Biochemist: The target is the bacterial ribonuclease VapC: MMRVMLDTSAYSAFMRGHPELAHALQQADEIYLNAVIVGELLAGFMRGKYRKKNQLELQQFLASPRVSIVDINEETAERYAVILDALWKAGTPIPTNDIWIAASAMQHGCRLLSADAHYQKVGQIIVGHFEAS

The starting minibinder is: ELSLSREEIEEAKKDPEAPYRVLLAFYRQSARAVARGEGSPHLLAFLARDVAALRRARRRRRRRGGRR

Structural biologist: All structures here, and all gains, losses and ties, are computed rather than measured.

Biochemist: What do L43V and F46R do in the first trial?

Structural biologist: Both sit in the binder's third helix. Leu43 lies against target Met15, Glu57, Gln60 and Phe61, while Phe46 nestles among target Phe14, Leu25, Ile31, Phe61, Ser64 and Val67. The pair is predicted to impair binding severely, and no reliable pose emerges. Arginine probably brings charge into a greasy pocket and valine shortens a neighboring contact, but their effects cannot be separated.

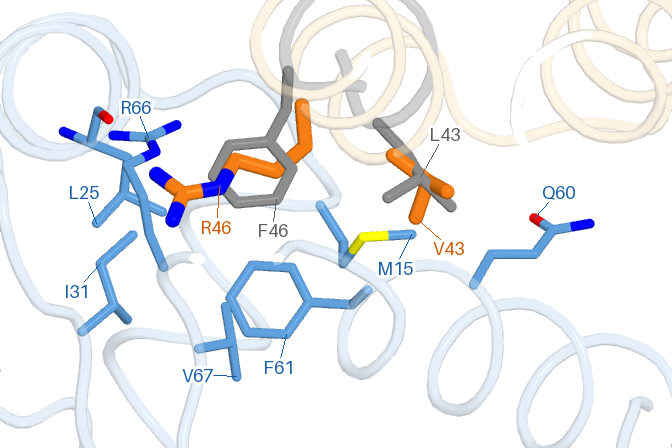
F46R and L43V laid onto the parent pose near target Met15, Leu25 and Phe61, with old side chains gray, new ones orange and target residues blue. Each close-up shows one of several predicted models, with close polar atoms joined by dashes; the text counts only contacts that most of the models share.

Biochemist: What about S30Q with D50E?

Structural biologist: Binder Ser30 grazes target Gln60. Binder Asp50 hydrogen-bonds to target Ser64, touches Pro65 and forms a salt bridge with Arg66. The variant scores far below the parent sequence. Glu50 keeps the polar links but loses Pro65, Gln30 brushes target Glu57, and the pose shifts. The longer side chains may push the binder out of register.

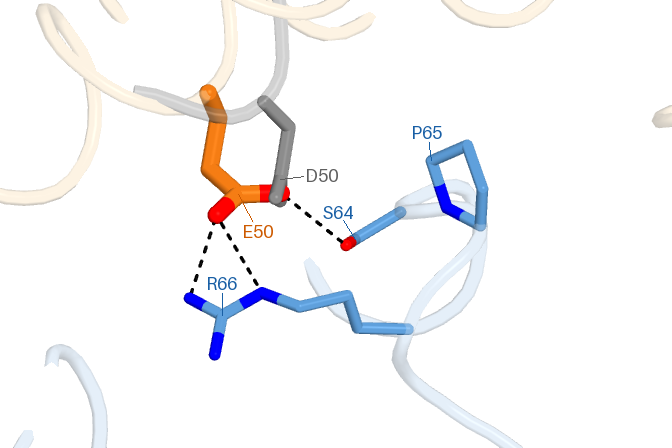
D50E beside target Ser64, Pro65 and Arg66.

Biochemist: And L47F with R49K?

Structural biologist: Binder Leu47 rests on target Gln60. Binder Arg49 hydrogen-bonds to the target's Gln26 backbone and lies against the like-charged Arg66. Predicted binding is greatly reduced. The new residues keep those contacts, yet others disappear, including binder Ser40's hydrogen bond to target Met15. The bulkier ring may disturb the fit, though neither edit is isolated.

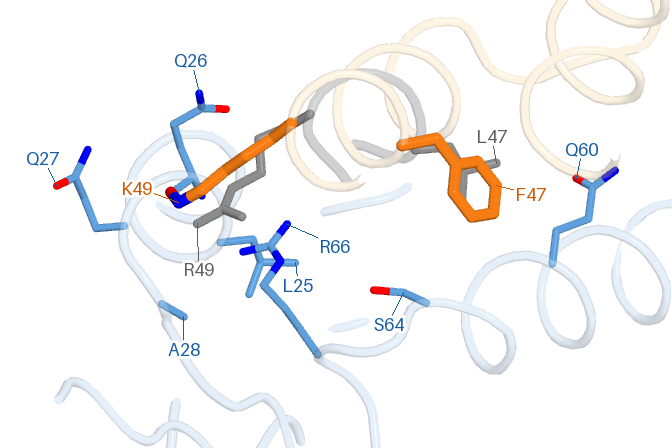
R49K and L47F with target Gln26, Gln60 and Arg66.

Biochemist: How do L23D and F46W fare?

Structural biologist: Leu23, in the binder's second helix, covers target Ala63, and Phe46 occupies its hydrophobic pocket. The modelled interaction gets much weaker, with no dependable pose. Tryptophan may be too large for the pocket, or aspartate costly to bury against alanine.

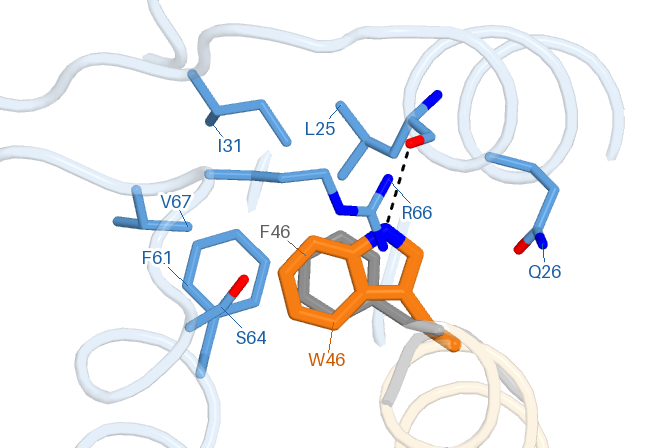
F46W among target Leu25, Ile31, Phe61 and Val67.

Biochemist: Next come L2Y and H42S.

Structural biologist: Leu2, near the binder's N-terminus, skims target Gln59, and His42, in its third helix, contacts target Gly17. This variant comes out ahead in the prediction and becomes the parent sequence. Tyr2 still only skims Gln59, but Ser42 touches target Phe14 and hydrogen-bonds to its backbone. Binder Ser40 and Ala45 also gain contacts with target Met15 and Gln26, respectively. The fit may be closer, but neither edit can take the credit alone.

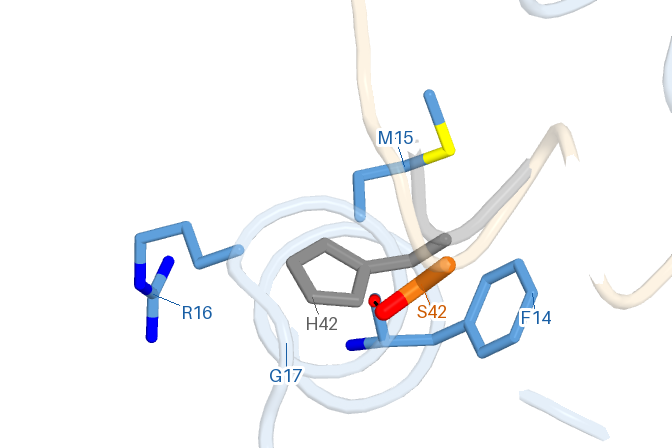
H42S beside target Phe14, Met15 and Gly17.

Biochemist: What happens with A18T and S42A?

Structural biologist: Binder Ala18 has no lasting target contact, and Ser42 has that bond to target Phe14. Predicted binding is essentially unchanged, so the parent sequence stays. Thr18 makes no stable contact either, and Ala42 touches Phe14 without the hydrogen bond, suggesting that the bond is dispensable.

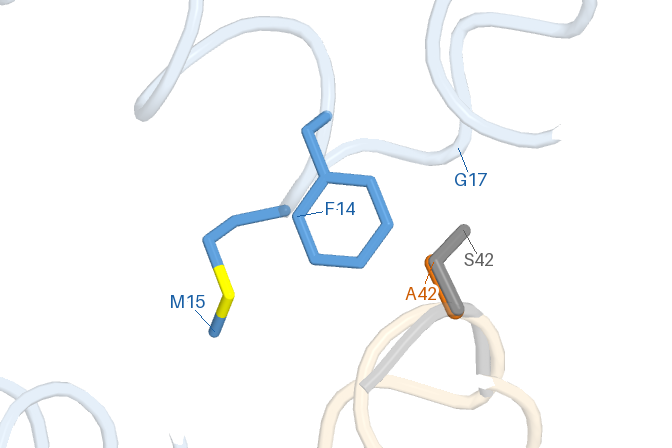
S42A near target Phe14, Met15 and Gly17.

Biochemist: And L23M with S42N?

Structural biologist: Binder Leu23 sits on target Ala63, and Ser42 on target Phe14. The variant scores level with the parent sequence and is not kept. Met23 extends to target Ser64 and Pro65. Asn42 hydrogen-bonds to the backbone of target Phe14 and His18 and touches Gly17 and Ala22. Binder Phe46 loses target Val67, however, which may offset the additions.

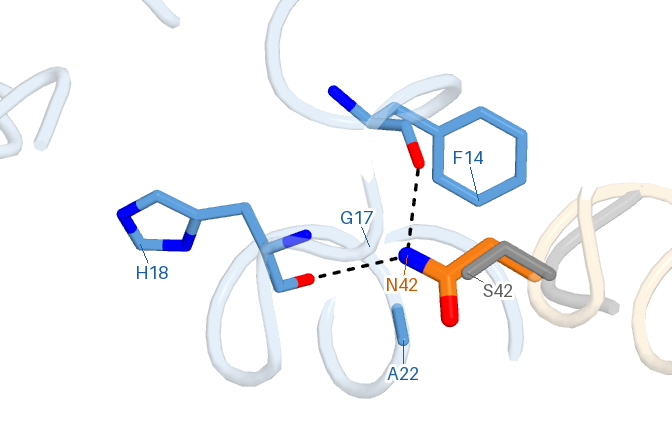
S42N with target Phe14, Gly17, His18 and Ala22.

Biochemist: What do R6I and R49P do?

Structural biologist: Arg6, in the binder's first helix, makes no consistent target contact. Arg49 still bonds to target Gln26 while lying beside Arg66. The pair is predicted to improve binding, and both edits are carried forward. Ile6 meets target Leu62, binder Ile9 gains target Gln59 and Leu62, and binder Leu4's backbone bonds to Gln59. Pro49 only grazes Arg66, and the links to Gln26 go. New hydrophobic contact and relief of charge repulsion could each contribute.

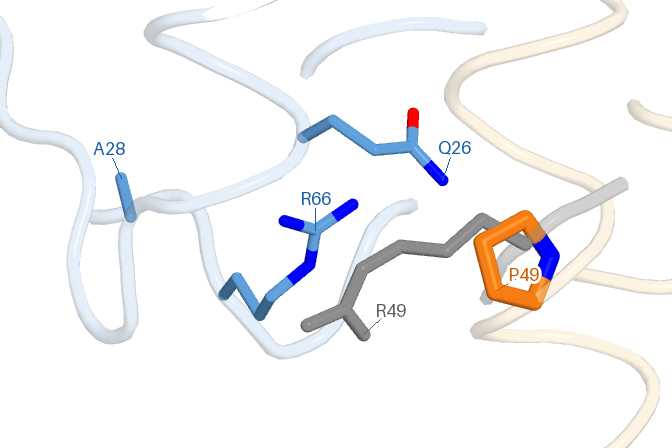
R49P near target Gln26, Ala28 and Arg66.

Biochemist: How about S40Q with F46Y?

Structural biologist: Ser40, in a binder loop, hydrogen-bonds to the target's Met15 backbone. Phe46 fills its pocket and now also contacts target Arg66, with a backbone hydrogen bond. The variant falls far behind in the prediction, and its pose is uncertain. Glutamine may be too long for serine's place, or tyrosine's hydroxyl may be unwelcome among nonpolar residues.

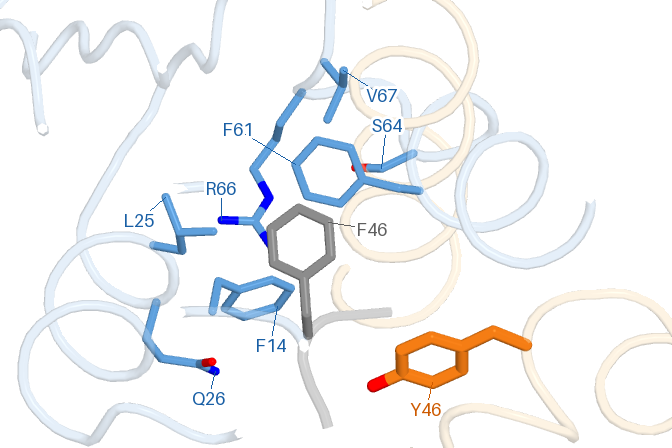
F46Y laid onto the parent pose among target Phe14, Leu25, Phe61 and Val67.

Biochemist: What does P19E do alone?

Structural biologist: Pro19, in the binder's second helix, has no persistent target contact. Predicted binding is improved, and Glu19 joins the parent sequence. It just brushes target Pro65. Binder Ile9 gains target Ala63 and binder Leu54 gains Pro65, while binder Leu47 loses target Ser64. Replacing proline may let the helix settle differently, since glutamate's own contact explains little.

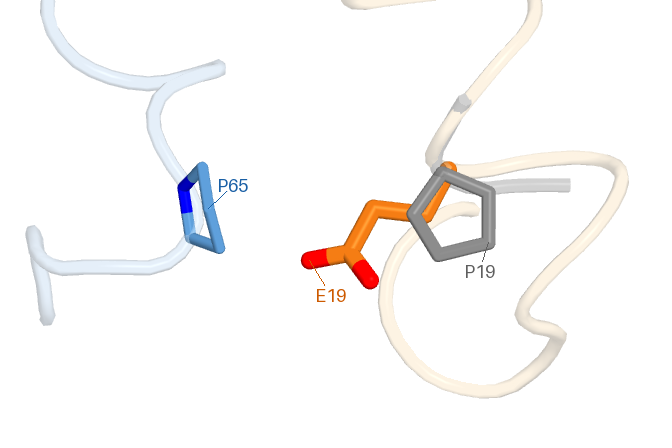
P19E beside target Pro65.

Biochemist: And I6Y with F26E?

Structural biologist: Binder Ile6 touches target Leu62, and Phe26, in the binder's second helix, spans target Gln59, Gln60 and Ala63. The modelled interaction gets weaker, so both edits are dropped. Tyr6 reaches target Ile69 as well as Leu62, and Glu26 keeps the ring's partners and adds a hydrogen bond to Gln59. A partly buried charge may be a poor substitute for an aromatic face, though tyrosine could also be responsible.

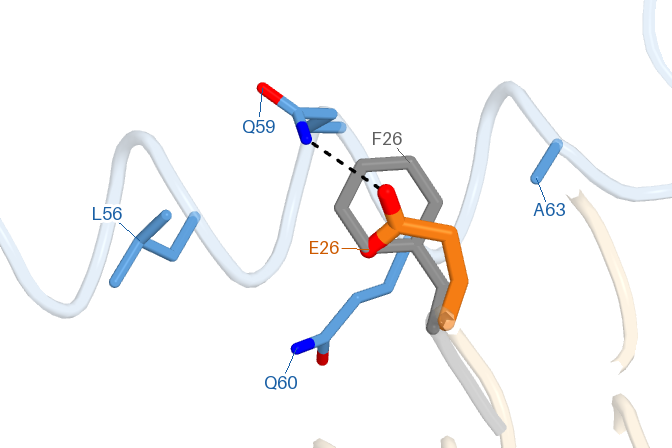
F26E with target Leu56, Gln59, Gln60 and Ala63.

Biochemist: What if Y2L and S42H restore the starting residues?

Structural biologist: Binder Tyr2 lightly touches target Leu56 and Gln59, and Ser42 bonds to target Phe14. The prediction is about even, and the parent sequence stays. Leu2 makes the same light contacts, His42 returns to target Gly17, and binder Ile9 loses target Ala63. The earlier advantage of this pair apparently depends on the surrounding sequence.

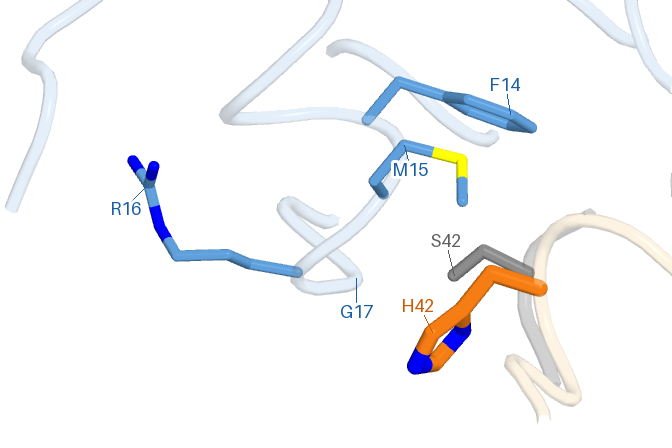
S42H near target Phe14, Arg16 and Gly17.

Biochemist: And I6L?

Structural biologist: Binder Ile6 leans on target Leu62. Predicted binding is about the same, so isoleucine remains. Leucine makes the same contact, suggesting that either branched hydrophobic side chain suits this spot.

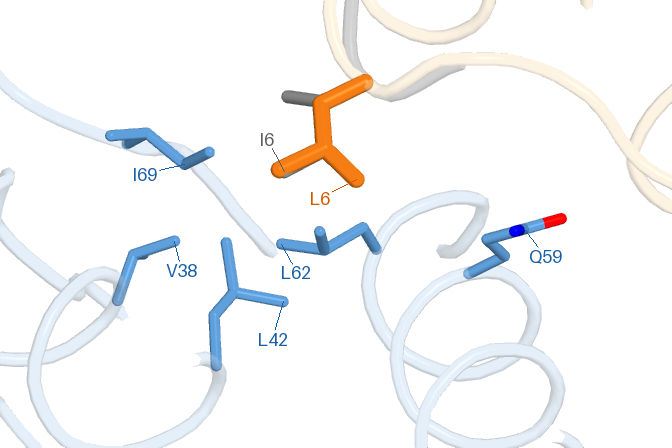
I6L with target Gln59, Leu62 and Ile69.

Biochemist: What about Y2L by itself?

Structural biologist: Binder Tyr2 only glances off target Leu56 and Gln59. The variant ties with the parent sequence in the prediction and is set aside. Leucine touches them just as lightly, so the ring probably contributes little.

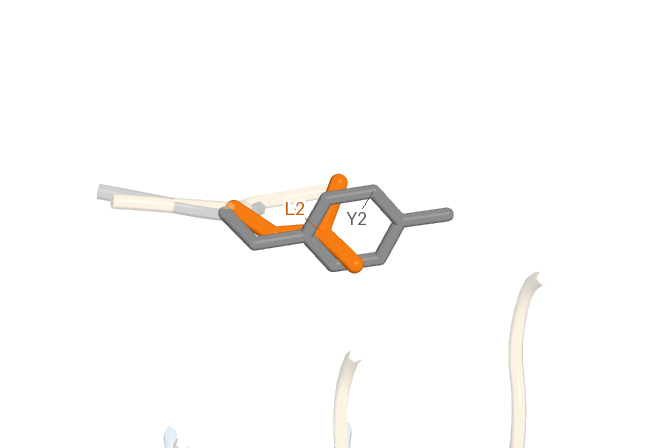
Y2L, with no target residue close enough to be drawn.

Biochemist: How do K13E and S42F fare?

Structural biologist: Lys13, in the binder's first helix, hydrogen-bonds to the backbone of target Leu62, Ser64 and Val67 and lies against Ala63. Ser42 bonds to target Phe14. Predicted binding is sharply reduced. Glu13 has no steady partner, Phe42 lies on target Arg16 and Gly17, and binder Ile6 and Ile9 lose Leu62. Lysine probably donates to backbone carbonyls where the target helix ends, which glutamate cannot do. Position 42 tolerates several residues, making K13E the likelier cause, but phenylalanine's bulk may also matter.

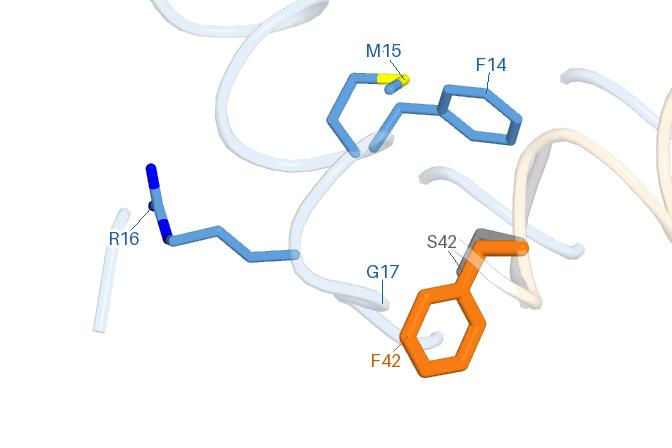
S42F beside target Phe14, Arg16 and Gly17.

Biochemist: And S40W?

Structural biologist: Binder Ser40 bonds to the target's Met15 backbone. This edit alone is predicted to impair binding greatly, leaving no trustworthy pose. Tryptophan removes the hydroxyl and probably cannot fit so near the target's main chain.

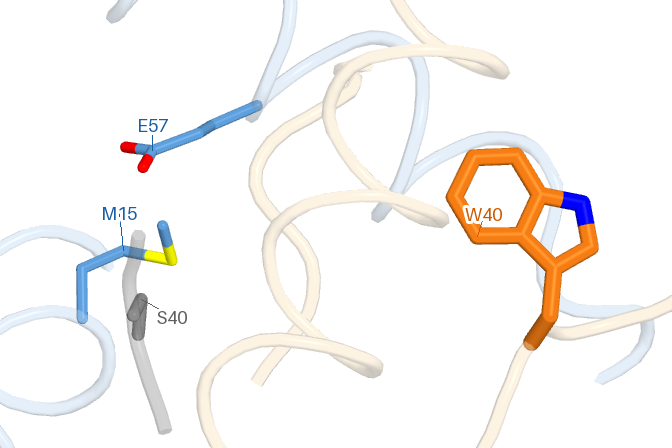
S40W laid onto the parent pose near target Met15 and Glu57.

Biochemist: Which design is best overall?

Structural biologist: The one carrying L2Y, R6I, P19E, H42S and R49P. It scores far above the starting design, with a confidently predicted interface: EYSLSIEEIEEAKKDPEAEYRVLLAFYRQSARAVARGEGSPSLLAFLAPDVAALRRARRRRRRRGGRR

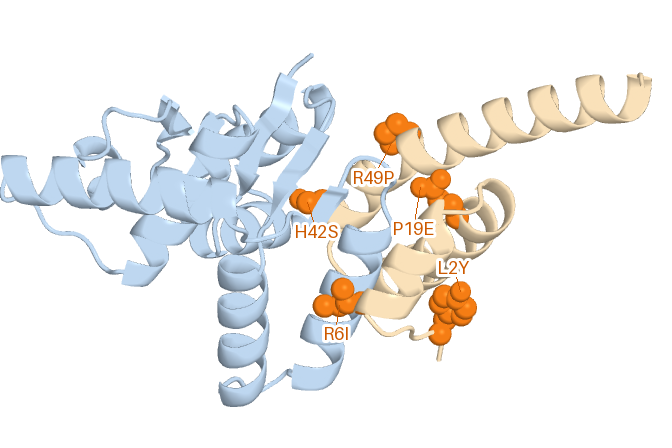
The whole final complex, with the target pale blue, the binder pale orange and side chains that differ from the start as orange spheres.

Biochemist: What does this target want from a binder?

Structural biologist: The predictions favor a hydrophobic center, with binder Phe46 in the pocket around target Phe14, Leu25 and Phe61, and binder Leu43 against Met15. Binder Phe26 and Leu23 cover the target's Gln59 to Ala63 stretch, while isoleucine or leucine at binder position 6 joins Ile9 on target Leu62. Around these, they favor a small hydrogen-bonding serine at binder position 40, Lys13 facing the target backbone, and Asp50 paired with target Arg66, perhaps without a positive charge at binder position 49. Binder position 2 accepts leucine or tyrosine, position 42 accepts serine, alanine, asparagine or histidine, and position 19 does better with glutamate than proline.

They disfavor bulk at binder position 40 and, less certainly because those edits come in pairs, larger or charged residues at 46, acidic ones at 13, 23 or 26, and size changes at 43, 47 or 50.